Design review of an antibody Fv against a PepSY domain-containing protein

The target was a PepSY domain-containing protein from Paracoccaceae: MKLRYIFPVALALSAGPALAERTPPAQALPLSEIVAGLEDRYDIHFIDEIEWDDDGYWEVELFTRDGAKVEIKVDPVTGKLHH

The starting Fv, with heavy and light chains each numbered sequentially, was: VH: EVQLVESGGGLVQPGGSLRLSCAASGFTFSDFYMNWVRQAPGKGLEWVGEILRESYRYTTHYAESVKGRFTISRDDSKNSLYLQMNSLKTEDTAVYYCARLSHFVRIGDGYVYYEAPWGQGTTVTVSS VL: DIVMTQTPLSLSVTPGQPASISCKSSQSEKPEFLKPLINWVLQKPGQSPQRLIYEASKRDSGVPDRFSGSGSGTDFTLKISRVEAEDVGVYYCMQTLNDATFGQGTKLEIK

The predicted pose of the binder on its target:
């Protein structure tokens, strides 16, 4: 059974721009490609957390091979780091 | 004996086009991101752009100074990297190098260290 | 864009004396990534660039031990303990955190 209210909250059918930032844009890279790119470009021991940020970026928490904890934002379209 | 050999440089008028090639040997070309770097006469090194591997859909990135005018491509079956330069300007006059700027590649769960080769360069002169 | 700022831009050294080149990154957020992605490159007169140092401090194969790299955060240094005539050329720091960028270069000459 499909709940139209996957928005029972959806009573706010036009929650406005905040809902527009809840999903990656149509031209975004698949998350799997973003992760592969991070692992290919950076010295990562492991990724601890990946979260879609309300401001329109992937927020990634990771540990480097020398044990530093790093939190970064990644542009979903380019796969590049965002400040 | 890793080698990168650029070709296709020459004299071209402003507004013209030129296509550079880079032949790679001595390593598994398809495993690596590849870069173009240029050096204007008497100036420092300037990154031009990169092209990623097939697993990353051959995505390209460009310096702002060349965006929209230059196109990087590759043919992994020929171990070749290309730079198509359109709408050339006099400030594009430079020696163009192909280069592998990464010192490692991820293979499976591991990383392998590699040499970071640069080619010998090919000269592009944009002049009236 | 990440800007790499080298100092000095020109260096004239008596043979046998030390030399030091500084490289500072404009990347102030999350600098933990920078060190593994910092390289030093030498371009000798009439030659292509060649890597000397990777991961800020690791010498490439065949690089003499008089060359050393150090640094952390946004500040990195290349040192030559005893300059020799063959060390003449232009030294660039380079980062590959995002799009690759180079410092302006430091020209090393012999007095």
């Amino acid at each position: 059974m499909k709940l139209r209210y996957i928005f029972p909250v959806a009573l706010a059918l036009s929650a406005g721009p905040a809902l527009a930032e809840r999903t990656p844009p149509a031209q975004a890279l698949p998350l799997s490609e973003i992760v592969a790119g991070l692992e290919d470009r950076y010295d990562i021991h492991f990724i601890d957390e990946i979260e879609w940020d309300d401001d329109g970026y992937w927020e990634v928490e990771l540990f480097t091979r020398d044990g530093a904890k790093v939190e970064i934002k990644v542009d979903p379209v380019t796969g590049k780091l965002h400040h | 004996e890793v080698q990168l050999v650029e070709s296709g440089g020459g004299l071209v008028q402003p507004g013209g086009s030129l296509r550079l090639s880079c032949a790679a040997s001595g390593f598994t070309f398809s495993d690596f991101y590849m870069n173009w770097v240029r050096q204007a006469p008497g100036k420092g090194l300037e990154w031009v752009g990169e092209i990623l591997r097939e697993s990353y859909r051959y995505t390209t990135h460009y310096a702002e100074s060349v965006k929209g005018r230059f196109t990087i491509s590759r043919d992994d079956s020929k171990n070749s990297l290309y730079l198509q330069m359109n709408s050339l300007k006099t400030e594009d006059t430079a020696v163009y190098y192909c280069a592998r700027l990464s010192h490692f590649v991820r293979i499976g769960d591991g990383y392998v260290y590699y040499e970071a080769p640069w080619g010998q360069g090919t000269t592009v002169t944009v002049s009236s | 864009d990440i800007v790499m700022t080298q100092t000095p831009l020109s260096l004239s050294v008596t043979p046998g004396q030390p030399a030091s080149i500084s490289c500072k990154s404009s990347q102030s957020e999350k600098p933990e990534f920078l060190k593994p992605l910092i390289n030093w490159v030498l371009q000798k007169p009439g030659q292509s660039p060649q890597r000397l140092i990777y991961e800020a401090s690791k010498r490439d194969s065949g690089v003499p031990d008089r060359f050393s790299g150090s640094g952390s955060g946004t500040d990195f240094t290349l040192k030559i303990s005893r300059v020799e005539a063959e060390d003449v050329g232009v030294y660039y720091c380079m980062q590959t955190l995002n799009d690759a960028t180079f410092g302006q270069g430091t020209k090393l000459e012999i007095k």

All structures and outcomes here were computed, so each verdict reflects a predicted interface and not a measured affinity.

The first mutant, heavy F104T in CDR-H3, was computed to be unfavorable against the starting design, which served as the initial reference. The mutation exchanged an aromatic ring for a small polar side chain. Neither design could be placed reliably on the target, so there were no contacts to explain the decline.

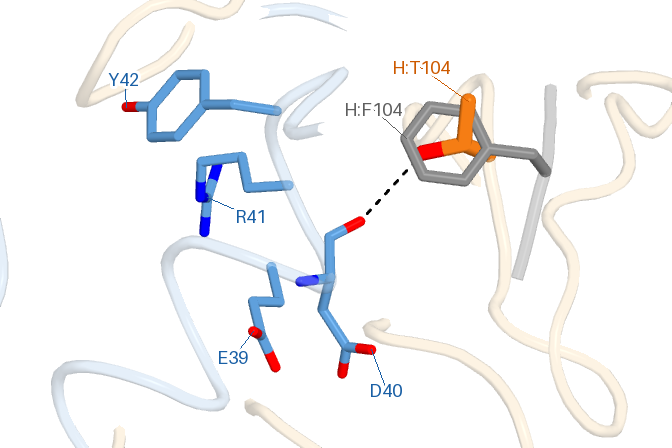
Heavy F104T with target E39, D40, R41 and Y42, showing the old side chain in gray, the new one in orange and target residues in blue. Dashes in these pictures mark polar contacts in a single prediction; only those that persist from model to model count as bonds in the text.

With heavy F104Y, computed binding also went down. Tyrosine kept the ring and added a hydroxyl, but the placement of the Fv remained uncertain and offered no structural explanation. The starting design stayed the reference.

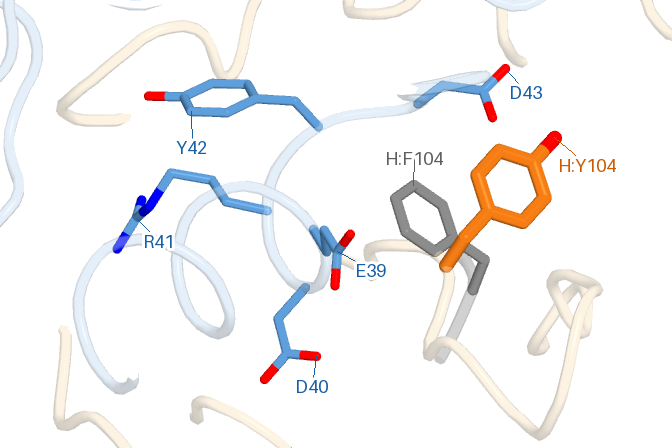
Heavy F104Y with target E39, D40, R41, Y42 and D43.

Light K30Y, in CDR-L1, was computed to be favorable and became the reference. The complex now had a well-defined arrangement, in which light Y30 lay against target I72 and L81 and hydrogen-bonded to the backbone of target K73 and H82. Tyrosine can cover nonpolar side chains with its ring while offering a hydroxyl to the main chain, and that combination probably anchored the loop better than a flexible, charged lysine.

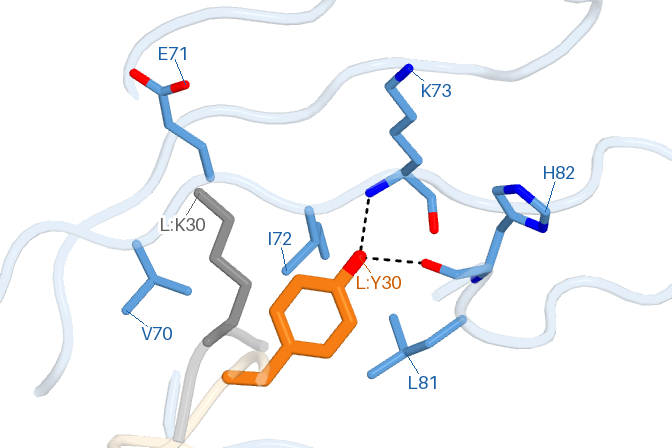
Light K30Y with target V70, E71, I72, K73, L81 and H82.

Computed binding went up with light F33L, also in CDR-L1, and the mutation was carried forward. The phenylalanine had contacted a broad hydrophobic patch of target Y42, I44, L62, V70, I72 and L81, whereas the leucine rested only against V70. Elsewhere, heavy Y111 gained a hydrogen bond to the backbone of target I44. Reduced packing does not itself explain an improvement, but the smaller side chain may have let the neighboring loops settle more comfortably.

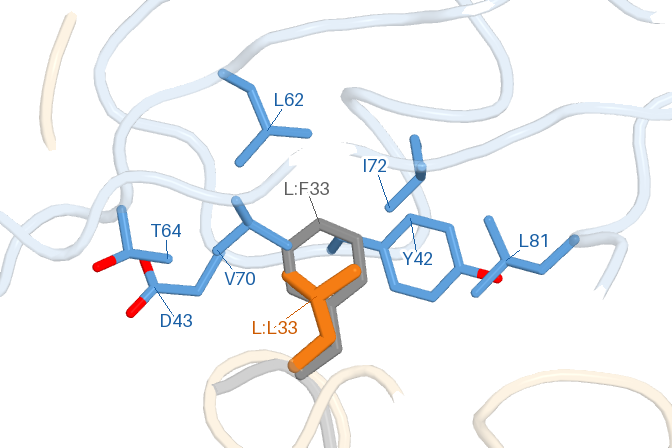
Light F33L with target Y42, L62, V70, I72 and L81 among the surrounding residues.

Heavy F104I left computed binding about where it was and was not kept. In the reference, the phenylalanine lay against target R41 and Y42, while isoleucine only grazed the stretch from target D40 to D43. Heavy Y33 gained a hydrogen bond to target D40 and light L33 gained contact with target Y42, which may have offset the loss of the ring.

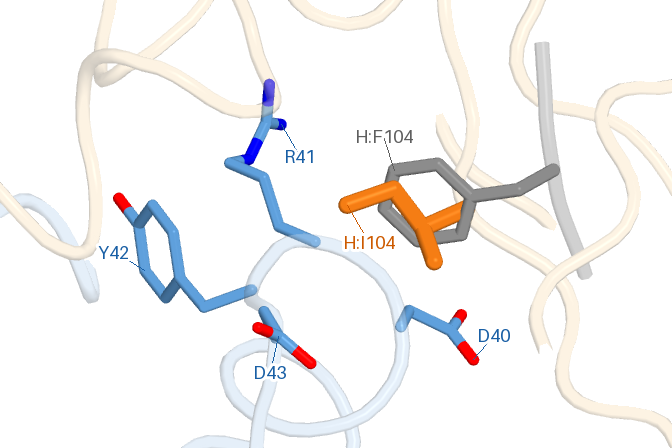
Heavy F104I with target D40, R41, Y42 and D43.

The CDR-L1 mutation light P36K raised computed binding and joined the reference. Proline had made no consistent contact with the target, but lysine formed salt bridges with target D43 and D66. Light L33 also picked up packing against target Y42. The likeliest reason for the gain was that a long, positively charged side chain could reach acidic residues from a previously unused position, although removing proline may also have changed the loop's shape.

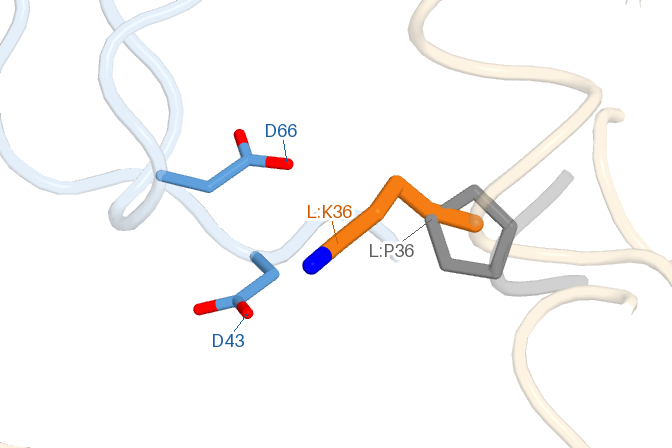
Light P36K with target D43 and D66.

Heavy S102R, in CDR-H3, was computed to be neutral, and the reference kept its serine. That serine had no lasting target contact. Arginine reached far enough to lie against target R41, but brought like charges together in doing so. Heavy Y111 gained contact with target E39, while heavy R57 lost its packing against target E33 and heavy D109 lost its backbone hydrogen bond to target R65. The added packing may have been canceled by the repulsion and these losses.

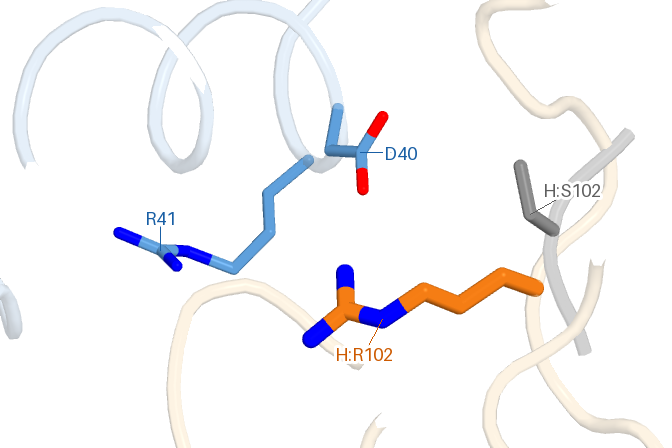
Heavy S102R with target D40 and R41.

For heavy Y56L, in CDR-H2, computed binding went up, making this mutant the reference. Tyrosine had rested against E33 and G37 on a target helix, and leucine kept only the E33 contact. Hydrogen bonds appeared from heavy Y33 to target D40 and from heavy R106 to the backbone of target I44, and light E55 no longer sat near the like-charged target D43. A smaller residue against the helix may have eased the overall fit, though the local contacts alone did not account for the gain.

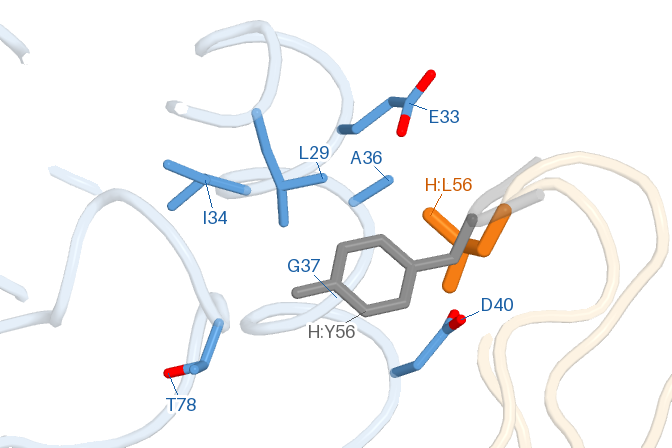
Heavy Y56L with target L29, E33, I34, A36, G37, D40 and T78.

Light Y30S was computed to be unfavorable, so tyrosine stayed. Serine only brushed target V70, E71 and I72, giving up the packing against target I72 and L81 and the hydrogen bonds to the backbone of target K73 and H82. Heavy R106 also lost its bond to target I44. New contacts from heavy L56 to target A36 and G37, and a hydrogen bond from heavy Y113 to target D43, did not compensate. A hydroxyl alone was apparently insufficient without the ring's bulk and reach.

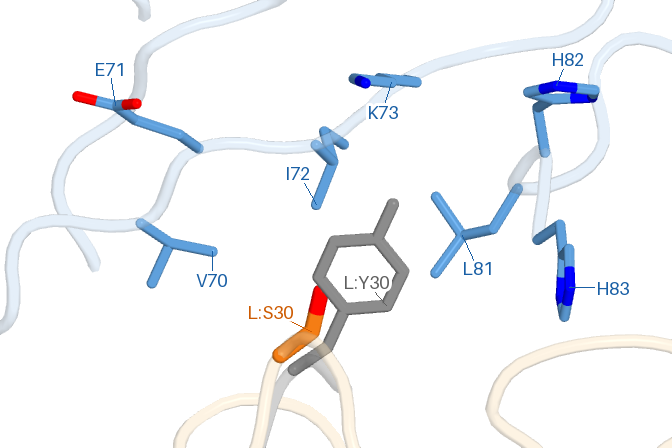
Light Y30S with target V70 through K73 and L81 through H83.

Computed binding held roughly steady with heavy G110E in CDR-H3, which was not adopted. Glycine had been at the edge of contact with target R65, and glutamate found no stable partner despite its complementary charge. The hydrogen bonds from heavy R106 to target I44 and heavy D109 to target R65 disappeared, and light E55 returned to the vicinity of target D43, all without an evident cost.

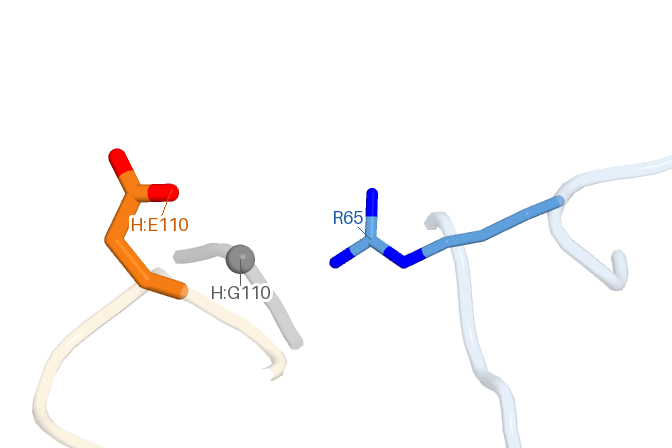
Heavy G110E with target R65.

Heavy R106K, in the same loop, was computed to be neutral and left the reference unchanged. Arginine had hydrogen-bonded to the backbone of target I44 while sitting near the positive charge of target R65. Lysine instead lay against target E39 and formed a salt bridge with it, and heavy L56 added contact with target A36 and G37. The two basic residues seemed to offer different interactions of similar worth.

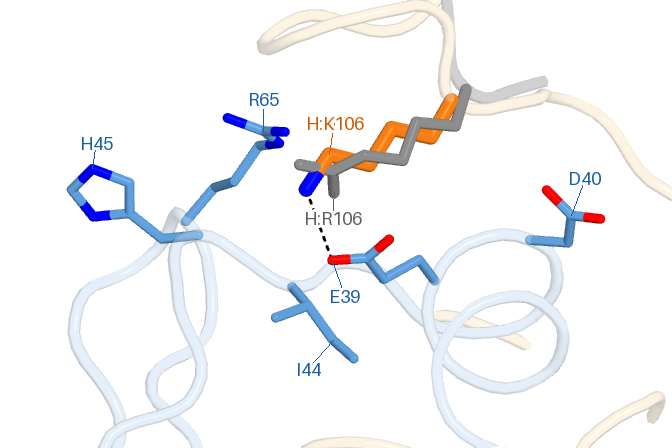
Heavy R106K with target E39, D40, I44, H45 and R65.

The CDR-H2 mutant heavy R53H about matched the reference in computed binding and was set aside. A salt bridge with target D40 became a hydrogen bond to the same residue. Around target D43, heavy Y113 gained a hydrogen bond, light E55 came close and light K36 lost its salt bridge. The bonds from heavy R106 to target I44 and heavy D109 to target R65 were also lost. Keeping a polar partner for target D40 may have sufficed, but the contacts did not show why the other losses were tolerated.

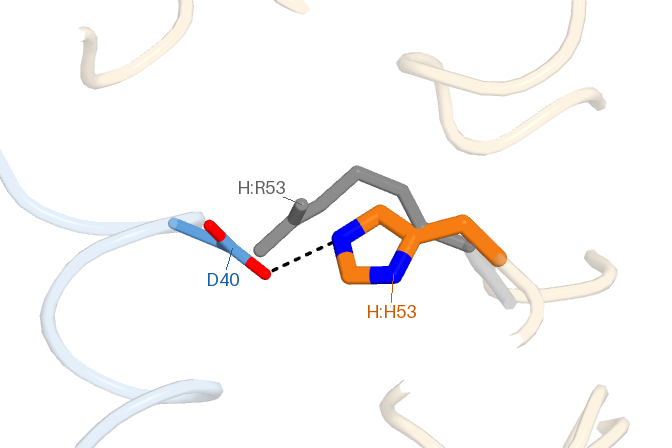
Heavy R53H with target D40.

Light Q27A, in CDR-L1, made no appreciable difference to computed binding and was not carried forward. Glutamine had only skimmed target H83, and alanine made no regular contact. Light L97 also lost its packing against target Y42. The result suggested that this peripheral glutamine contributed little.

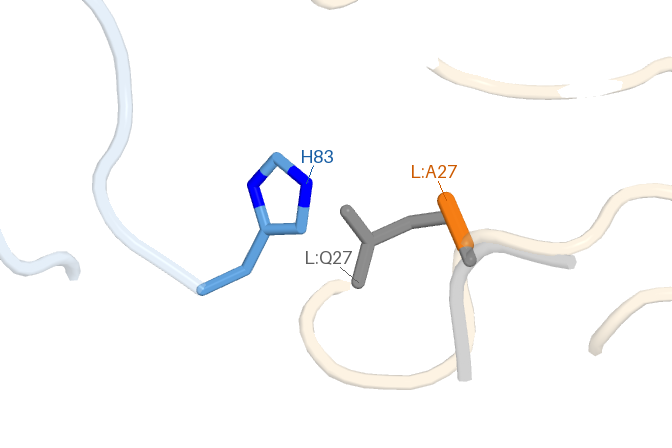
Light Q27A with target H83.

With heavy R57K in CDR-H2, computed binding was essentially unchanged, and arginine was retained. Both side chains lay against target E33 and formed a salt bridge with it, which probably explained their equivalence. Heavy L56 gained contact with target A36 and G37, while light E55 approached target D43 and heavy R106 lost its bond to target I44.

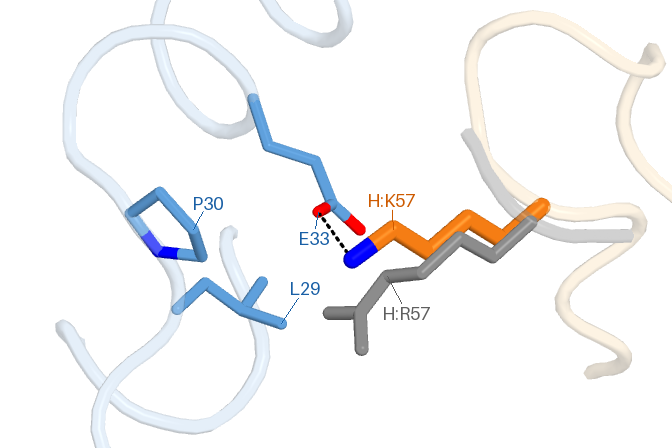
Heavy R57K with target L29, P30 and E33.

Heavy R57N was likewise computed to be neutral and was not kept. Asparagine replaced the packing and salt bridge at target E33 with a hydrogen bond, and heavy L56 again reached target A36 and G37. Together with the lysine mutant, this implied that the position accepted several polar side chains and did not require a positive charge.

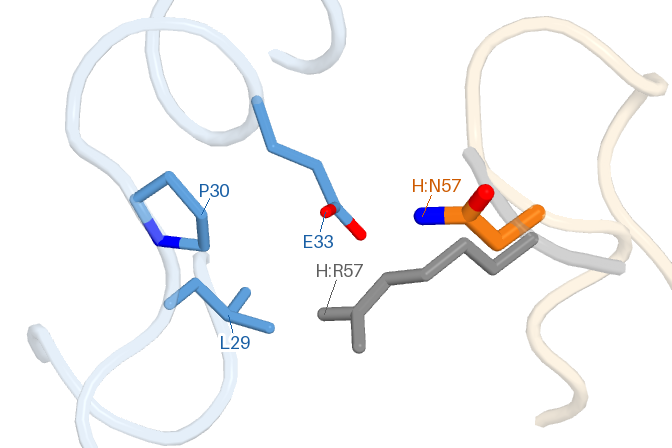
Heavy R57N with target L29, P30 and E33.

In CDR-L1, light E29T kept computed binding level and did not displace the reference. Glutamate had made only glancing contact with target H82 and H83, whereas threonine hydrogen-bonded to H83. Heavy L56 gained contact with target A36 and G37, and heavy Y113 bonded to target D43, but light N98 lost its hydrogen bond to the backbone of target L81. The new bond at the end of the target sequence may have done little more than replace that one.

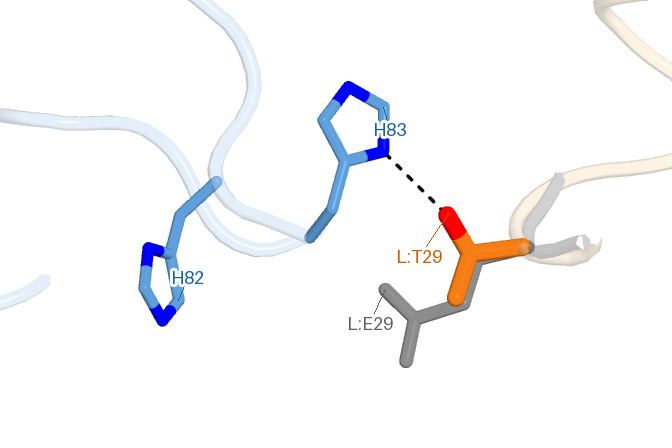
Light E29T with target H82 and H83.

Heavy L52I, in CDR-H2, was computed to be neutral, and leucine remained. Both isomers sat at the fringe of target R41, and the only contact gained was between heavy L56 and target A36. Moving the branch point of such a lightly engaged side chain presumably mattered little.

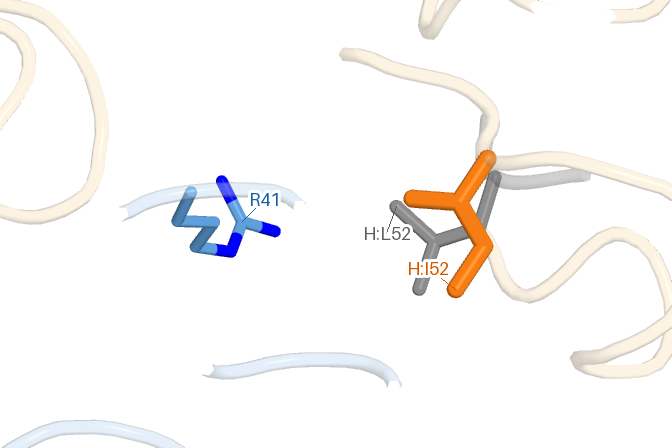
Heavy L52I with target R41.

Computed binding stayed about the same with heavy G110K, which was not adopted. Lysine lost glycine's faint contact with target R65 and found no steady replacement. Heavy L56 reached target A36 and G37, light E55 neared target D43, and heavy R106 lost its bond to target I44. Since glutamate had been neutral too, a side chain here probably lay outside the working interface.

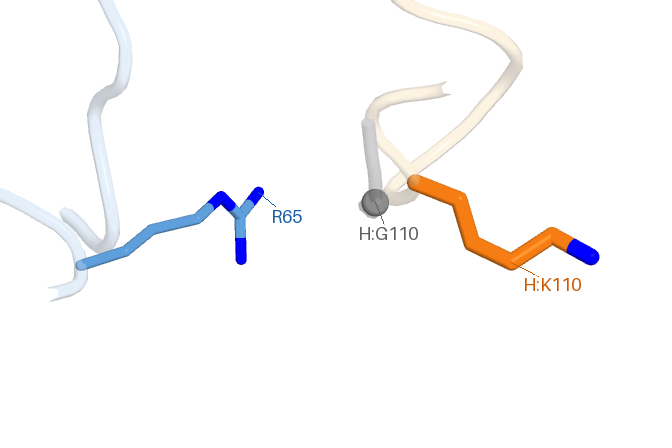
Heavy G110K with target R65.

The best design overall was the reference carrying light K30Y, F33L and P36K together with heavy Y56L. It ranked far above the start in computed binding, and its interface was predicted with confidence. Its sequence was: VH: EVQLVESGGGLVQPGGSLRLSCAASGFTFSDFYMNWVRQAPGKGLEWVGEILRESLRYTTHYAESVKGRFTISRDDSKNSLYLQMNSLKTEDTAVYYCARLSHFVRIGDGYVYYEAPWGQGTTVTVSS VL: DIVMTQTPLSLSVTPGQPASISCKSSQSEYPELLKKLINWVLQKPGQSPQRLIYEASKRDSGVPDRFSGSGSGTDFTLKISRVEAEDVGVYYCMQTLNDATFGQGTKLEIK

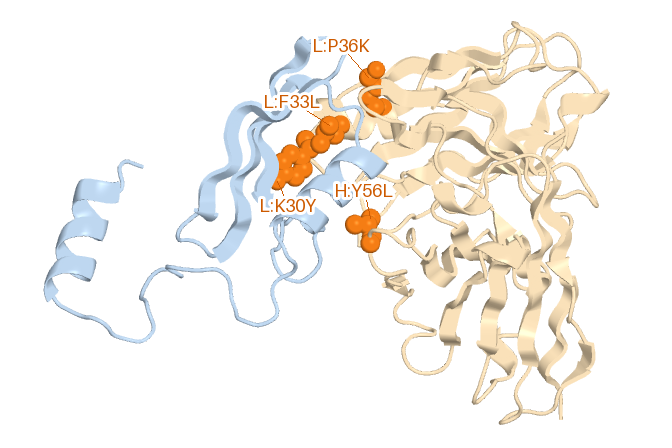
The whole final complex, with the target in pale blue, the binder in pale orange and side chains that differ from the start as orange spheres.

On the target's nonpolar surface, the predictions favored tyrosine at light 30, where it covered target I72 and L81 and bonded to the nearby backbone. Lysine and serine both did worse. At light 33 they favored leucine, lying against target Y42 and V70, over phenylalanine. Light L37 and L97 also packed around target Y42, and heavy Y111 bonded to the backbone of target E39, Y42 and I44, although these binder positions were never varied. Heavy F104 met target R41 and Y42. Isoleucine was tolerated there, while threonine and tyrosine were unfavorable in the poorly defined starting complex.

Among the charged contacts, the predictions favored lysine over proline at light 36, facing target D43 and D66. Along the target helix they favored leucine over tyrosine at heavy 56, while heavy 53 and 57 could meet target D40 and E33, respectively, with either a salt bridge or a hydrogen bond. Heavy E50 and light D99 supplied acidic partners for target R41 and K80, but their importance was untested.

The choices to avoid, on these predictions, were removing the ring at light 30 and restoring the bulky aromatics at light 33 or heavy 56, even though those aromatics touched more of the target. Added charge at heavy 102 or 110 and the peripheral changes at light 27, light 29 and heavy 52 brought no computed benefit. The favored binder combined a tyrosine anchor, moderately sized hydrophobic side chains and a positive charge within reach of target D43 and D66.